Designing a nanobody against a Stenotrophomonas DUF4189 protein

The surface this nanobody covers is built mainly from strands, with helices and loops alongside. It belongs to a DUF4189 domain-containing protein from Stenotrophomonas. The strands offer hydrophobic side chains and backbone groups available for hydrogen bonding, while the helices contribute several charged residues. All structures and outcomes described here come from computation, and none has been checked by experiment.

The target sequence is: MPTGKWETRWGALAQDADHQVGQNLAIGVAEVKKSKREARSLALSECQRMGGQKCKVILEYHNQCAALAGPVIGSVPLADVTTVAYRSPNEEDAKAESVRRCESEGKGRSCTVIYSACSMSEFKPFR

The starting nanobody is: DVQLQASGGGSVQAGGSLRLSCVASQNILNFPNIGWYRQVPGSQRERVALIMLNQPSYAGSVEGRFTISRDNAKNSIYLQMNNLKPEDSAVYYCRAFNNDAYWGQGTQVTVSS

Computed backbone of the complex, before any changes:
Amino acid sequence: MPTGKWETRWGALAQDADHQVGQNLAIGVAEVKKSKREARSLALSECQRMGGQKCKVILEYHNQCAALAGPVIGSVPLADVTTVAYRSPNEEDAKAESVRRCESEGKGRSCTVIYSACSMSEFKPFR
Amino acid sequence: DVQLQASGGGSVQAGGSLRLSCVASQNILNFPNIGWYRQVPGSQRERVALIMLNQPSYAGSVEGRFTISRDNAKNSIYLQMNNLKPEDSAVYYCRAFNNDAYWGQGTQVTVSS
């Protein structure tokens, strides 16, 4: 007999689709939200608040992990800030695949994982 | 390797302020992502504030009340927490990220009503 239930948790990533070279890249994230709608809304709002001109959700996920990779050195983005996001039940796989895909999209570029997080289900005991 | 030491937690009444500090063992500009998470018992750690690609970002629940900043010369980041509410009570962790996450030890923040 169960003594509680597992509740879904959502995450989302948003990014400015109209980013221009030389501008700060606007990124919004949401983690561990109770609904897809809330996660999407918060990620978009954060991206817009950071100056994003045309923010779009680039990834949404639930009960999983996500990673975002891009061509950066330390904290400084390179001129081409095309990023790749990937989700997986395993955080290390999300990171590895995001890097692999990010590096395969550009000639000879090196990518770093900029962000990763997990939004795993949470157990809520019955009172 | 990378070590982070957080401090500045404590107990305050609702409406009060606290300032958290985190000192890194290496140049904080090496991290495309550095900031603060928090955790209450029974829940996962949640993002509070990050400096990501040199831009601060905040969880919606703390927007306008918390300010993240950094002092590059001291390899430190700070979280100024104003207008604290009981729901801000948690263990706060600093986190630096460059391919892997590095976590500081937690510091307890307790806000009484």

Numbering runs sequentially along each chain, without an antibody numbering scheme. At the start, all three binder CDRs converge on the target strand from V113 to S116. CDR2 also reaches target I27, E46 and M50, and the framework adds polar contacts. Each trial mutates the best design so far, called the baseline, and is compared with it.

Trial 1 is F97->R in CDR3, where the phenylalanine lies against target K95 and the stretch from V113 to S116. The mutation is predicted to impair binding severely. Arginine hydrogen bonds to target S116 but gives up the ring's packing and brings a positive charge near target K95. Lost hydrophobic contact and repulsion probably both contribute, and the baseline stays.

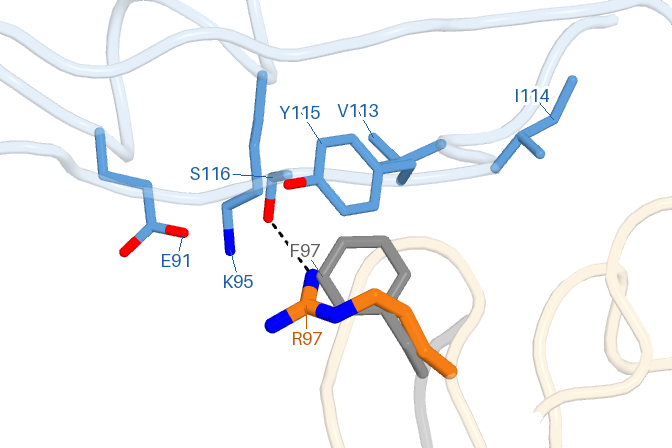
F97->R, with the old side chain gray, the new one orange and target residues, including K95 and Y115, blue. Throughout, dashed lines are the polar contacts of just the one model drawn; the text counts only contacts that most of the models share.

Trial 2 is P32->Y in CDR1, replacing a proline that rests on target I114. This is predicted to improve binding and becomes the baseline. The tyrosine only grazes target I73, but neighbouring binder N33 now packs against target I73 and I114 and hydrogen bonds to the V113 backbone. The benefit may therefore be indirect, arising from how the loop settles.

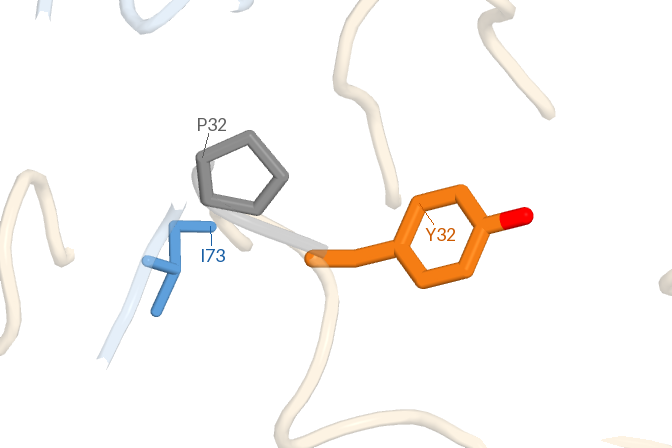
P32->Y near target I73, with the old binder superimposed on the new pose.

Trial 3, N98->G, removes a CDR3 side chain that only brushes target T112 and V113. It is predicted to be tolerated, without gain, and is not kept. Glycine remains at the margin, while binder Y32 gains contacts and N33 loses some. The asparagine side chain seems to contribute little.

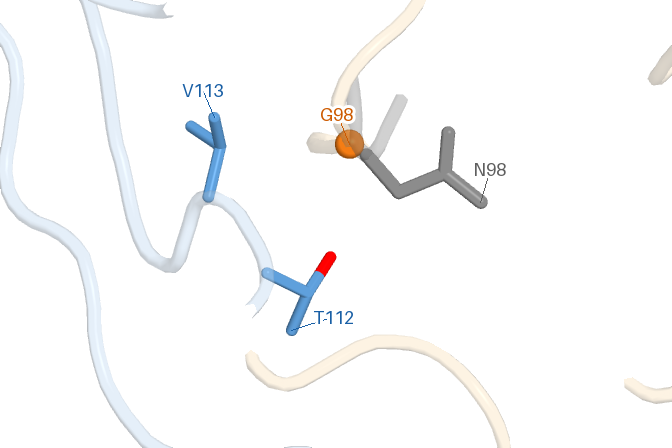
N98->G beside target T112 and V113.

Trial 4 is N33->Q in CDR1. The asparagine touches target I73 and I114 and bonds to the V113 backbone. The mutation is predicted to be highly damaging and is dropped. Glutamine bonds to the target I114 backbone instead and lies against Y115, while binder L50 loses that tyrosine and binder R95 loses a salt bridge to target E91. One extra methylene may be enough to displace the neighbours.

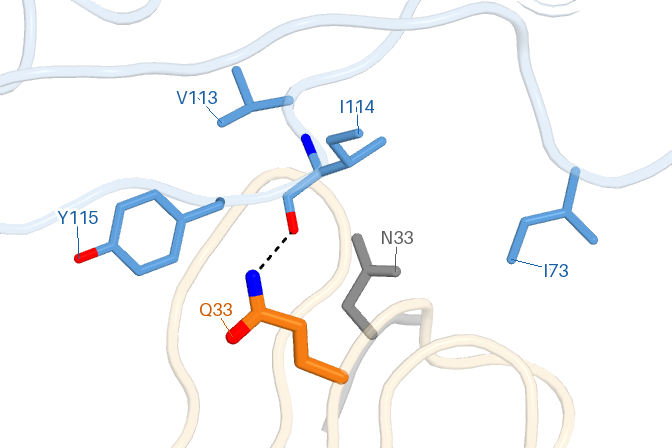
N33->Q among target I73, V113, I114 and Y115.

Trial 5, N30->V, alters a CDR1 residue in glancing contact with target I73. Predicted binding is essentially unchanged, so the baseline stands. Valine merely skims target I73 and G74, suggesting that this position is too peripheral for added hydrophobicity to help.

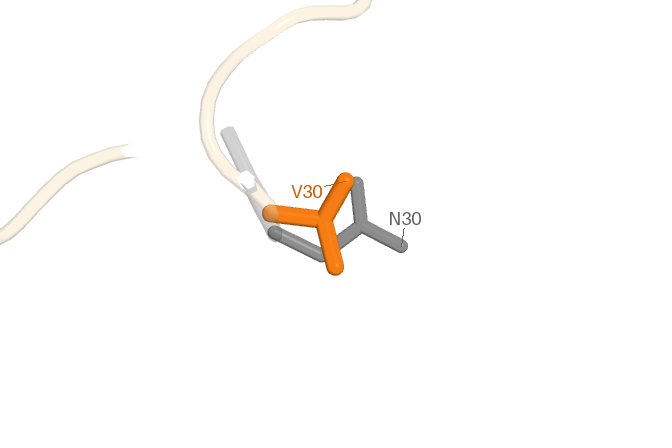
N30->V, with no target residue near enough to be drawn.

Trial 6 combines F31->M + L50->D. In CDR1, F31 lightly touches target I73, and in CDR2, L50 sits against target Y115. The pair is predicted to impair binding greatly and is discarded. Methionine keeps the faint contact, aspartate finds no stable partner, and binder N33 loses contacts. Putting a carboxylate where leucine covered an aromatic ring is a plausible cause, but the two mutations are not tested separately.

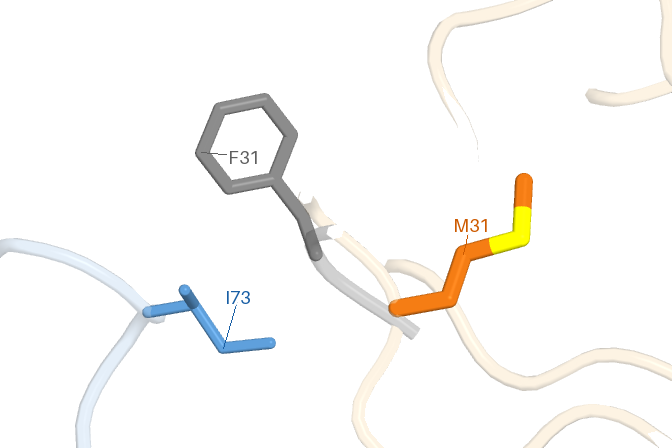
F31->M near target I73, with the old binder overlaid on the new pose.

Trial 7 is Y32->M, at the CDR1 tyrosine that grazes target I73. It is predicted to impair binding, and tyrosine stays. Methionine packs against target I114, but binder N33 loses its contacts with target I73 and the V113 backbone, and binder N99 loses its hydrogen bond to target T112. In this baseline, those losses may outweigh the new packing.

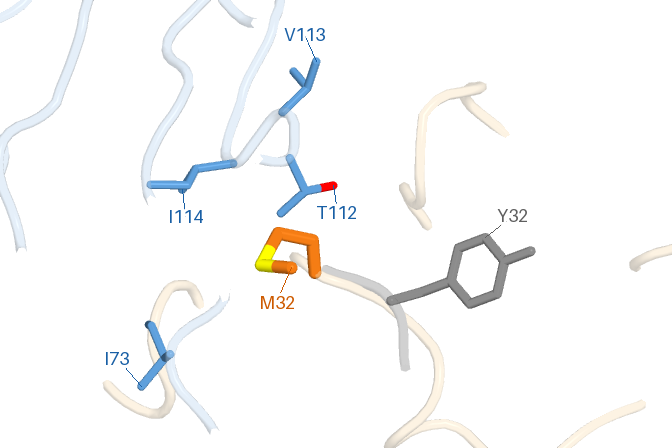
Y32->M with target I73, T112, V113 and I114.

Trial 8 is N99->I in CDR3. The asparagine hydrogen bonds to target T112 and the V113 backbone, and its own backbone bonds to target K95. The mutation is predicted to be tolerated but is not carried forward. Isoleucine keeps the backbone bond and leans on target V113, so packing apparently compensates for the missing polar contacts.

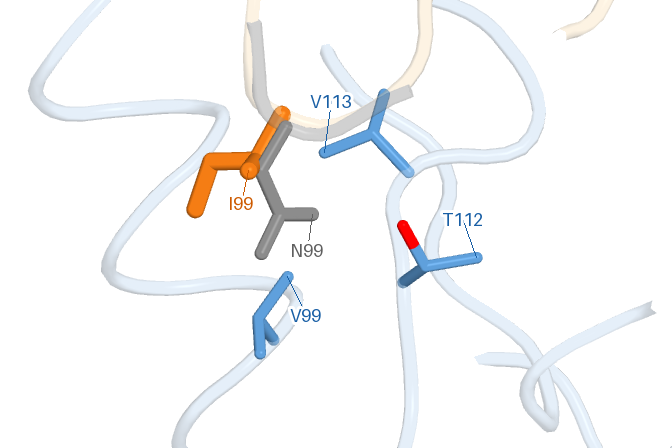
N99->I beside target V99, T112 and V113.

Trial 9 is F97->L, at a CDR3 ring whose packing partner in this baseline is target Y115. It is predicted to be advantageous and joins Y32 in the baseline. Leucine contacts target V113, Y115 and S116. Elsewhere, binder Y32 gains target T112 and a bond to the G74 backbone, and binder M52 reaches target I114, although binder N33 and S57 lose hydrogen bonds. A compact hydrophobic side chain probably seats better on this strand than a rigid ring.

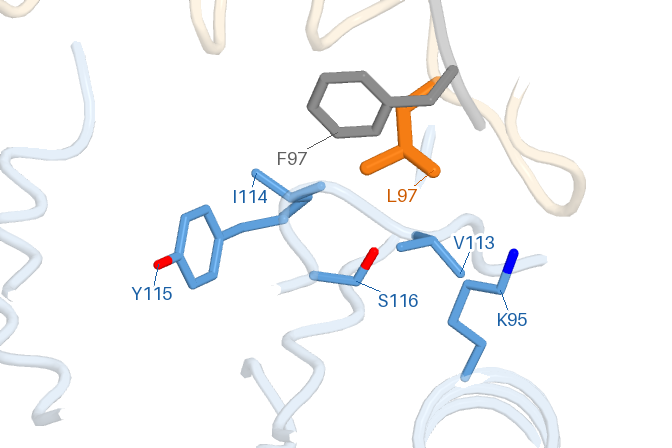
F97->L with target K95 and the strand from V113 to S116.

Trial 10, L97->S, puts a small polar residue where leucine touches target V113, Y115 and S116. This is predicted to be damaging, and leucine is retained. Serine makes no lasting contact, and binder R95 loses its bond to the target S116 backbone. The site evidently needs enough nonpolar bulk to reach the strand.

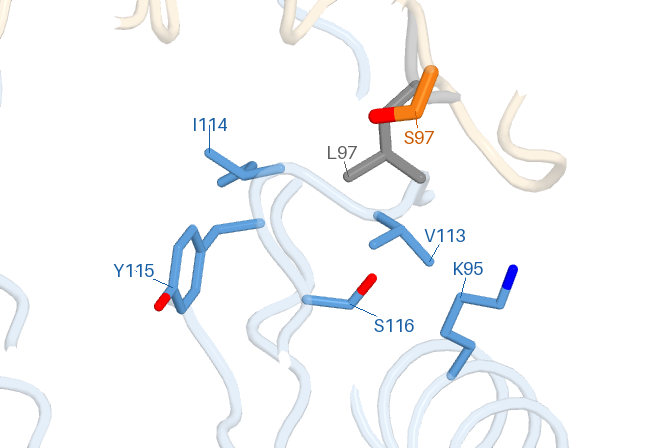
L97->S facing target V113, Y115 and S116.

Trial 11 is L53->Y in CDR2, where leucine contacts target L25 and I114. The prediction is for little change in binding, and the baseline holds. Tyrosine keeps target I114 and adds I73 and a bond to the P71 backbone, but binder N99 loses its side-chain hydrogen bonds. Gains in one loop seem to be offset in another.

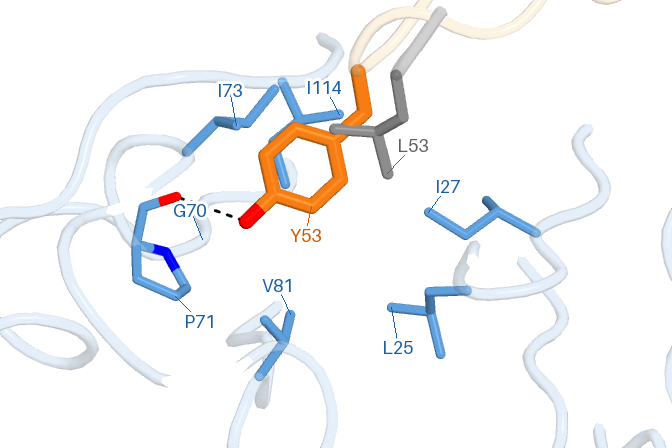
L53->Y amid target residues including L25, P71, I73 and I114.

Trial 12, L97->Y, again replaces the leucine lying across target V113, Y115 and S116. It is predicted to impair binding sharply and is rejected. Tyrosine hydrogen bonds to target K95 and packs against K95 and V113, but no longer against Y115 or S116. The bulky, polar-tipped ring probably cannot sit where leucine does, and its hydrogen bond does not make up the difference.

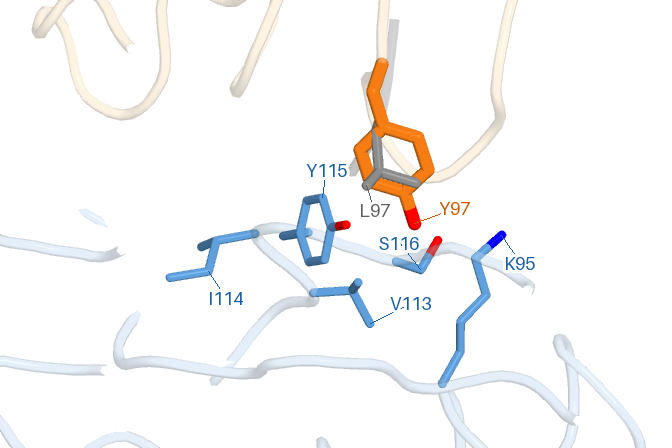
L97->Y with target K95, V113, Y115 and S116.

Trial 13 pairs Y32->L + L53->I. Binder Y32 contacts target V72, G74 and T112, while binder L53 touches target L25 and I114. Together they are predicted to be tolerated, and neither is adopted. The new leucine meets target V72, S75 and T112, and the isoleucine meets P77 and I114. This region seems to accept alternative hydrophobic arrangements.

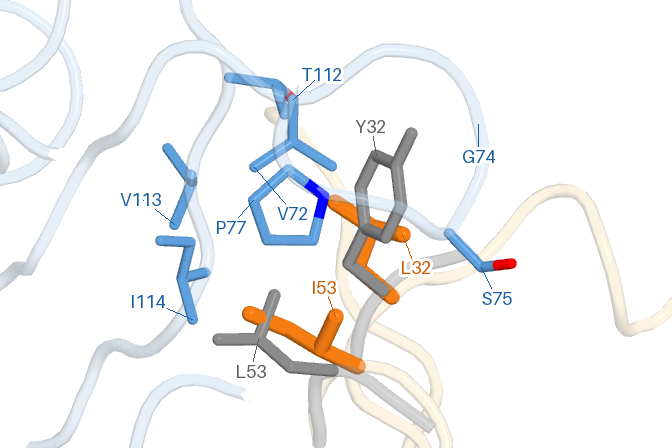
Y32->L + L53->I near target V72, S75, P77, T112 and I114.

Trial 14 is Y32->K, replacing the same tyrosine, with its packing and its bond to the target G74 backbone. Binding is predicted to stay about level, leaving the baseline in place. Lysine retains only the contact with target T112. With leucine at binder position 97, the tyrosine's other contacts appear dispensable.

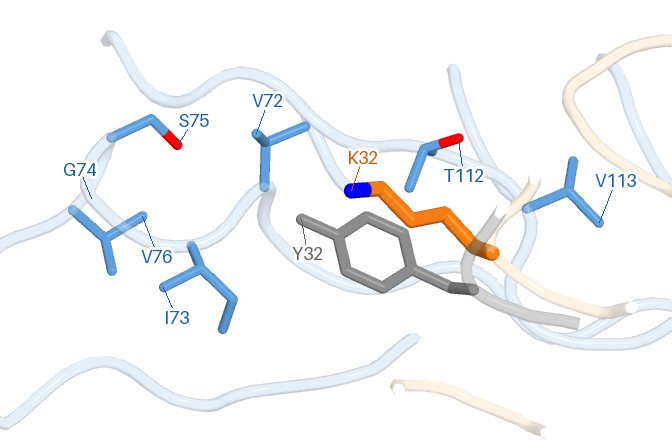
Y32->K beside target V72, G74 and T112.

Trial 15 combines Y32->P + S57->H. The tyrosine lies against target V72, G74 and T112, whereas the CDR2 serine scarcely reaches target E46 and M50. The pair is predicted to improve binding, and both enter the baseline. Proline returns to target I114. Histidine packs against target E46 and M50 and bonds to the I27 backbone, and framework Y37 gains a bond to target E31. Histidine bridging helix and strand is an attractive explanation, but no trial isolates it from the restored proline.

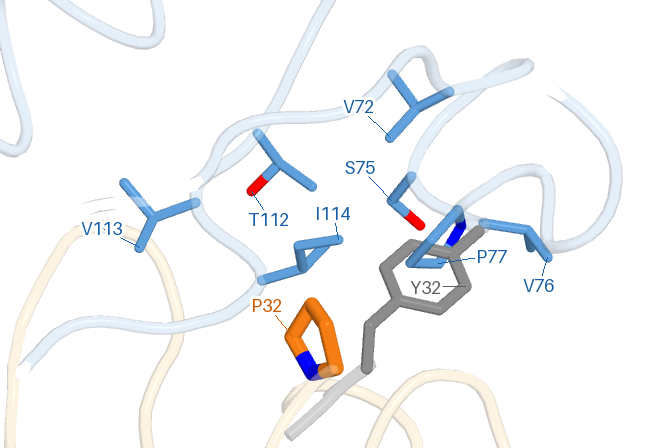
Y32->P with target residues including V72, T112 and I114.

Trial 16 is P32->M + Y58->Q. The proline rests on target I114, and Y58 in CDR2 bonds through its backbone to target R49. The combination is predicted to be neutral and is not kept. Methionine contacts target T112, and glutamine preserves the bond to R49, presumably because a backbone interaction needs no particular side chain. Methionine at binder position 32 was unfavourable in trial 7, but both the background and the residue it replaces differ here.

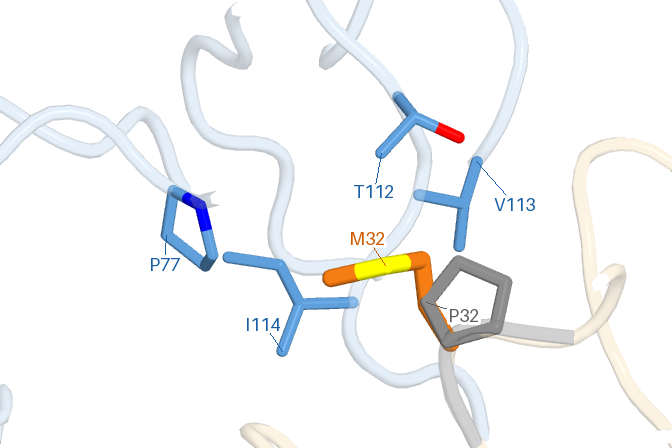
P32->M near target P77, T112, V113 and I114.

Trial 17 makes two CDR2 mutations, M52->L + Q55->L. The methionine touches target I27 and Y115, and the glutamine touches target N24 and M50. They are predicted to be tolerated, and the baseline is unchanged. Binder L52 keeps target I27 and trades Y115 for I114, while binder L55 keeps both partners. Similar nonpolar coverage probably explains the similar result.

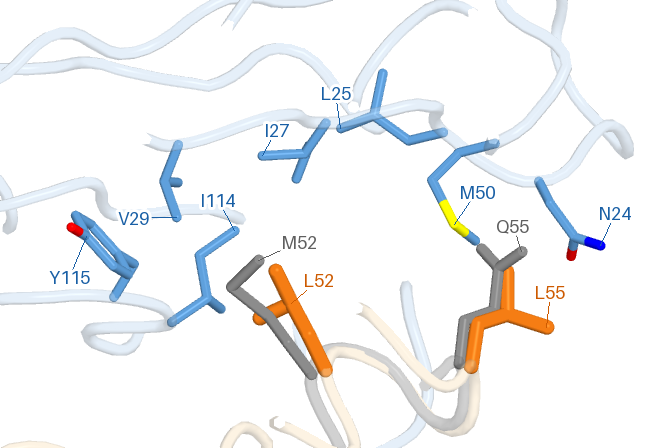
M52->L + Q55->L among target N24, I27, M50, I114 and Y115.

Trial 18 is Q55->R + N99->T. Binder Q55 lies against target N24 and M50, and binder N99 bonds to target K95, T112 and V113. No clear change in binding is predicted, so neither is retained. Arginine keeps the packing and adds a bond to the target M50 backbone, while threonine keeps only the backbone bond to target K95. The effects may cancel, or both may be small.

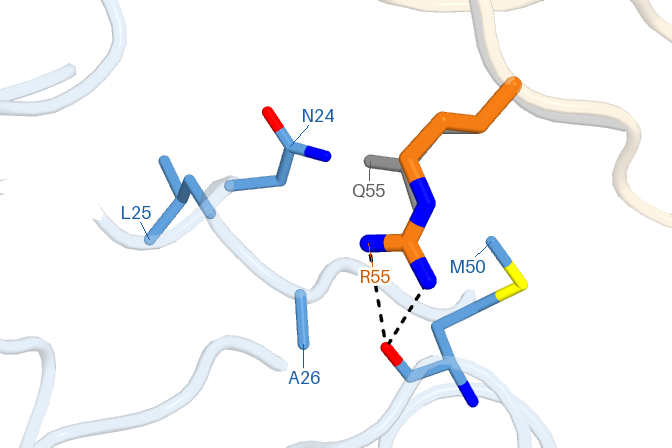
Q55->R beside target N24, L25, A26 and M50.

Trial 19 is M52->P + L97->I. The methionine contacts target I27 and Y115, and the leucine contacts target V113, Y115 and S116. The pair is predicted to be severely damaging and is discarded. Proline touches only target I114, isoleucine loses target S116, and binder R95 ends up near the like-charged target K95. Proline may distort CDR2, or the beta-branched isoleucine may fit poorly, but their shares cannot be separated.

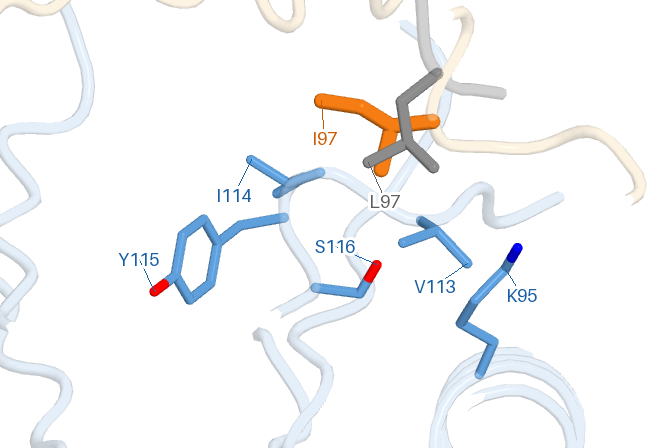
L97->I with target K95, V113, Y115 and S116.

The best design overall is the one from trial 15, which is predicted to bind far better than the start. Because position 32 has returned to proline, it differs only by S57->H + F97->L.

Its sequence is: DVQLQASGGGSVQAGGSLRLSCVASQNILNFPNIGWYRQVPGSQRERVALIMLNQPHYAGSVEGRFTISRDNAKNSIYLQMNNLKPEDSAVYYCRALNNDAYWGQGTQVTVSS

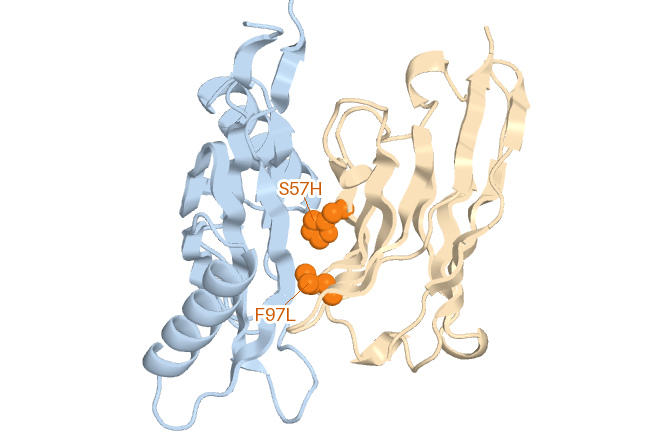
The final complex, with the target pale blue, the binder pale orange and side chains that differ from the start as orange spheres.

The predictions favor a binder that covers the target strand from V113 to S116 with well-fitted hydrophobic side chains. Binder position 97 is the clearest case: leucine does better than phenylalanine, serine is damaging, and arginine and tyrosine are strongly so. Around it, the favored design keeps nonpolar residues at 50, 52 and 53, facing target I27, I114 and Y115, and a short amide at 33 to bond with the strand's backbone. Histidine at 57, in company with proline at 32, is favored against the target helix bearing E46 and M50. Framework residues Q44, R47 and E63 supply hydrogen bonds and salt bridges, though no trial probes them.

Binder positions 30, 53, 55, 58, 98 and 99 accept the substitutions tried, and the preference at 32 depends on context. The predictions argue against lengthening N33 to glutamine, against polar or positive side chains at 97 and, less certainly because they come paired with other mutations, against aspartate at 50 and proline at 52.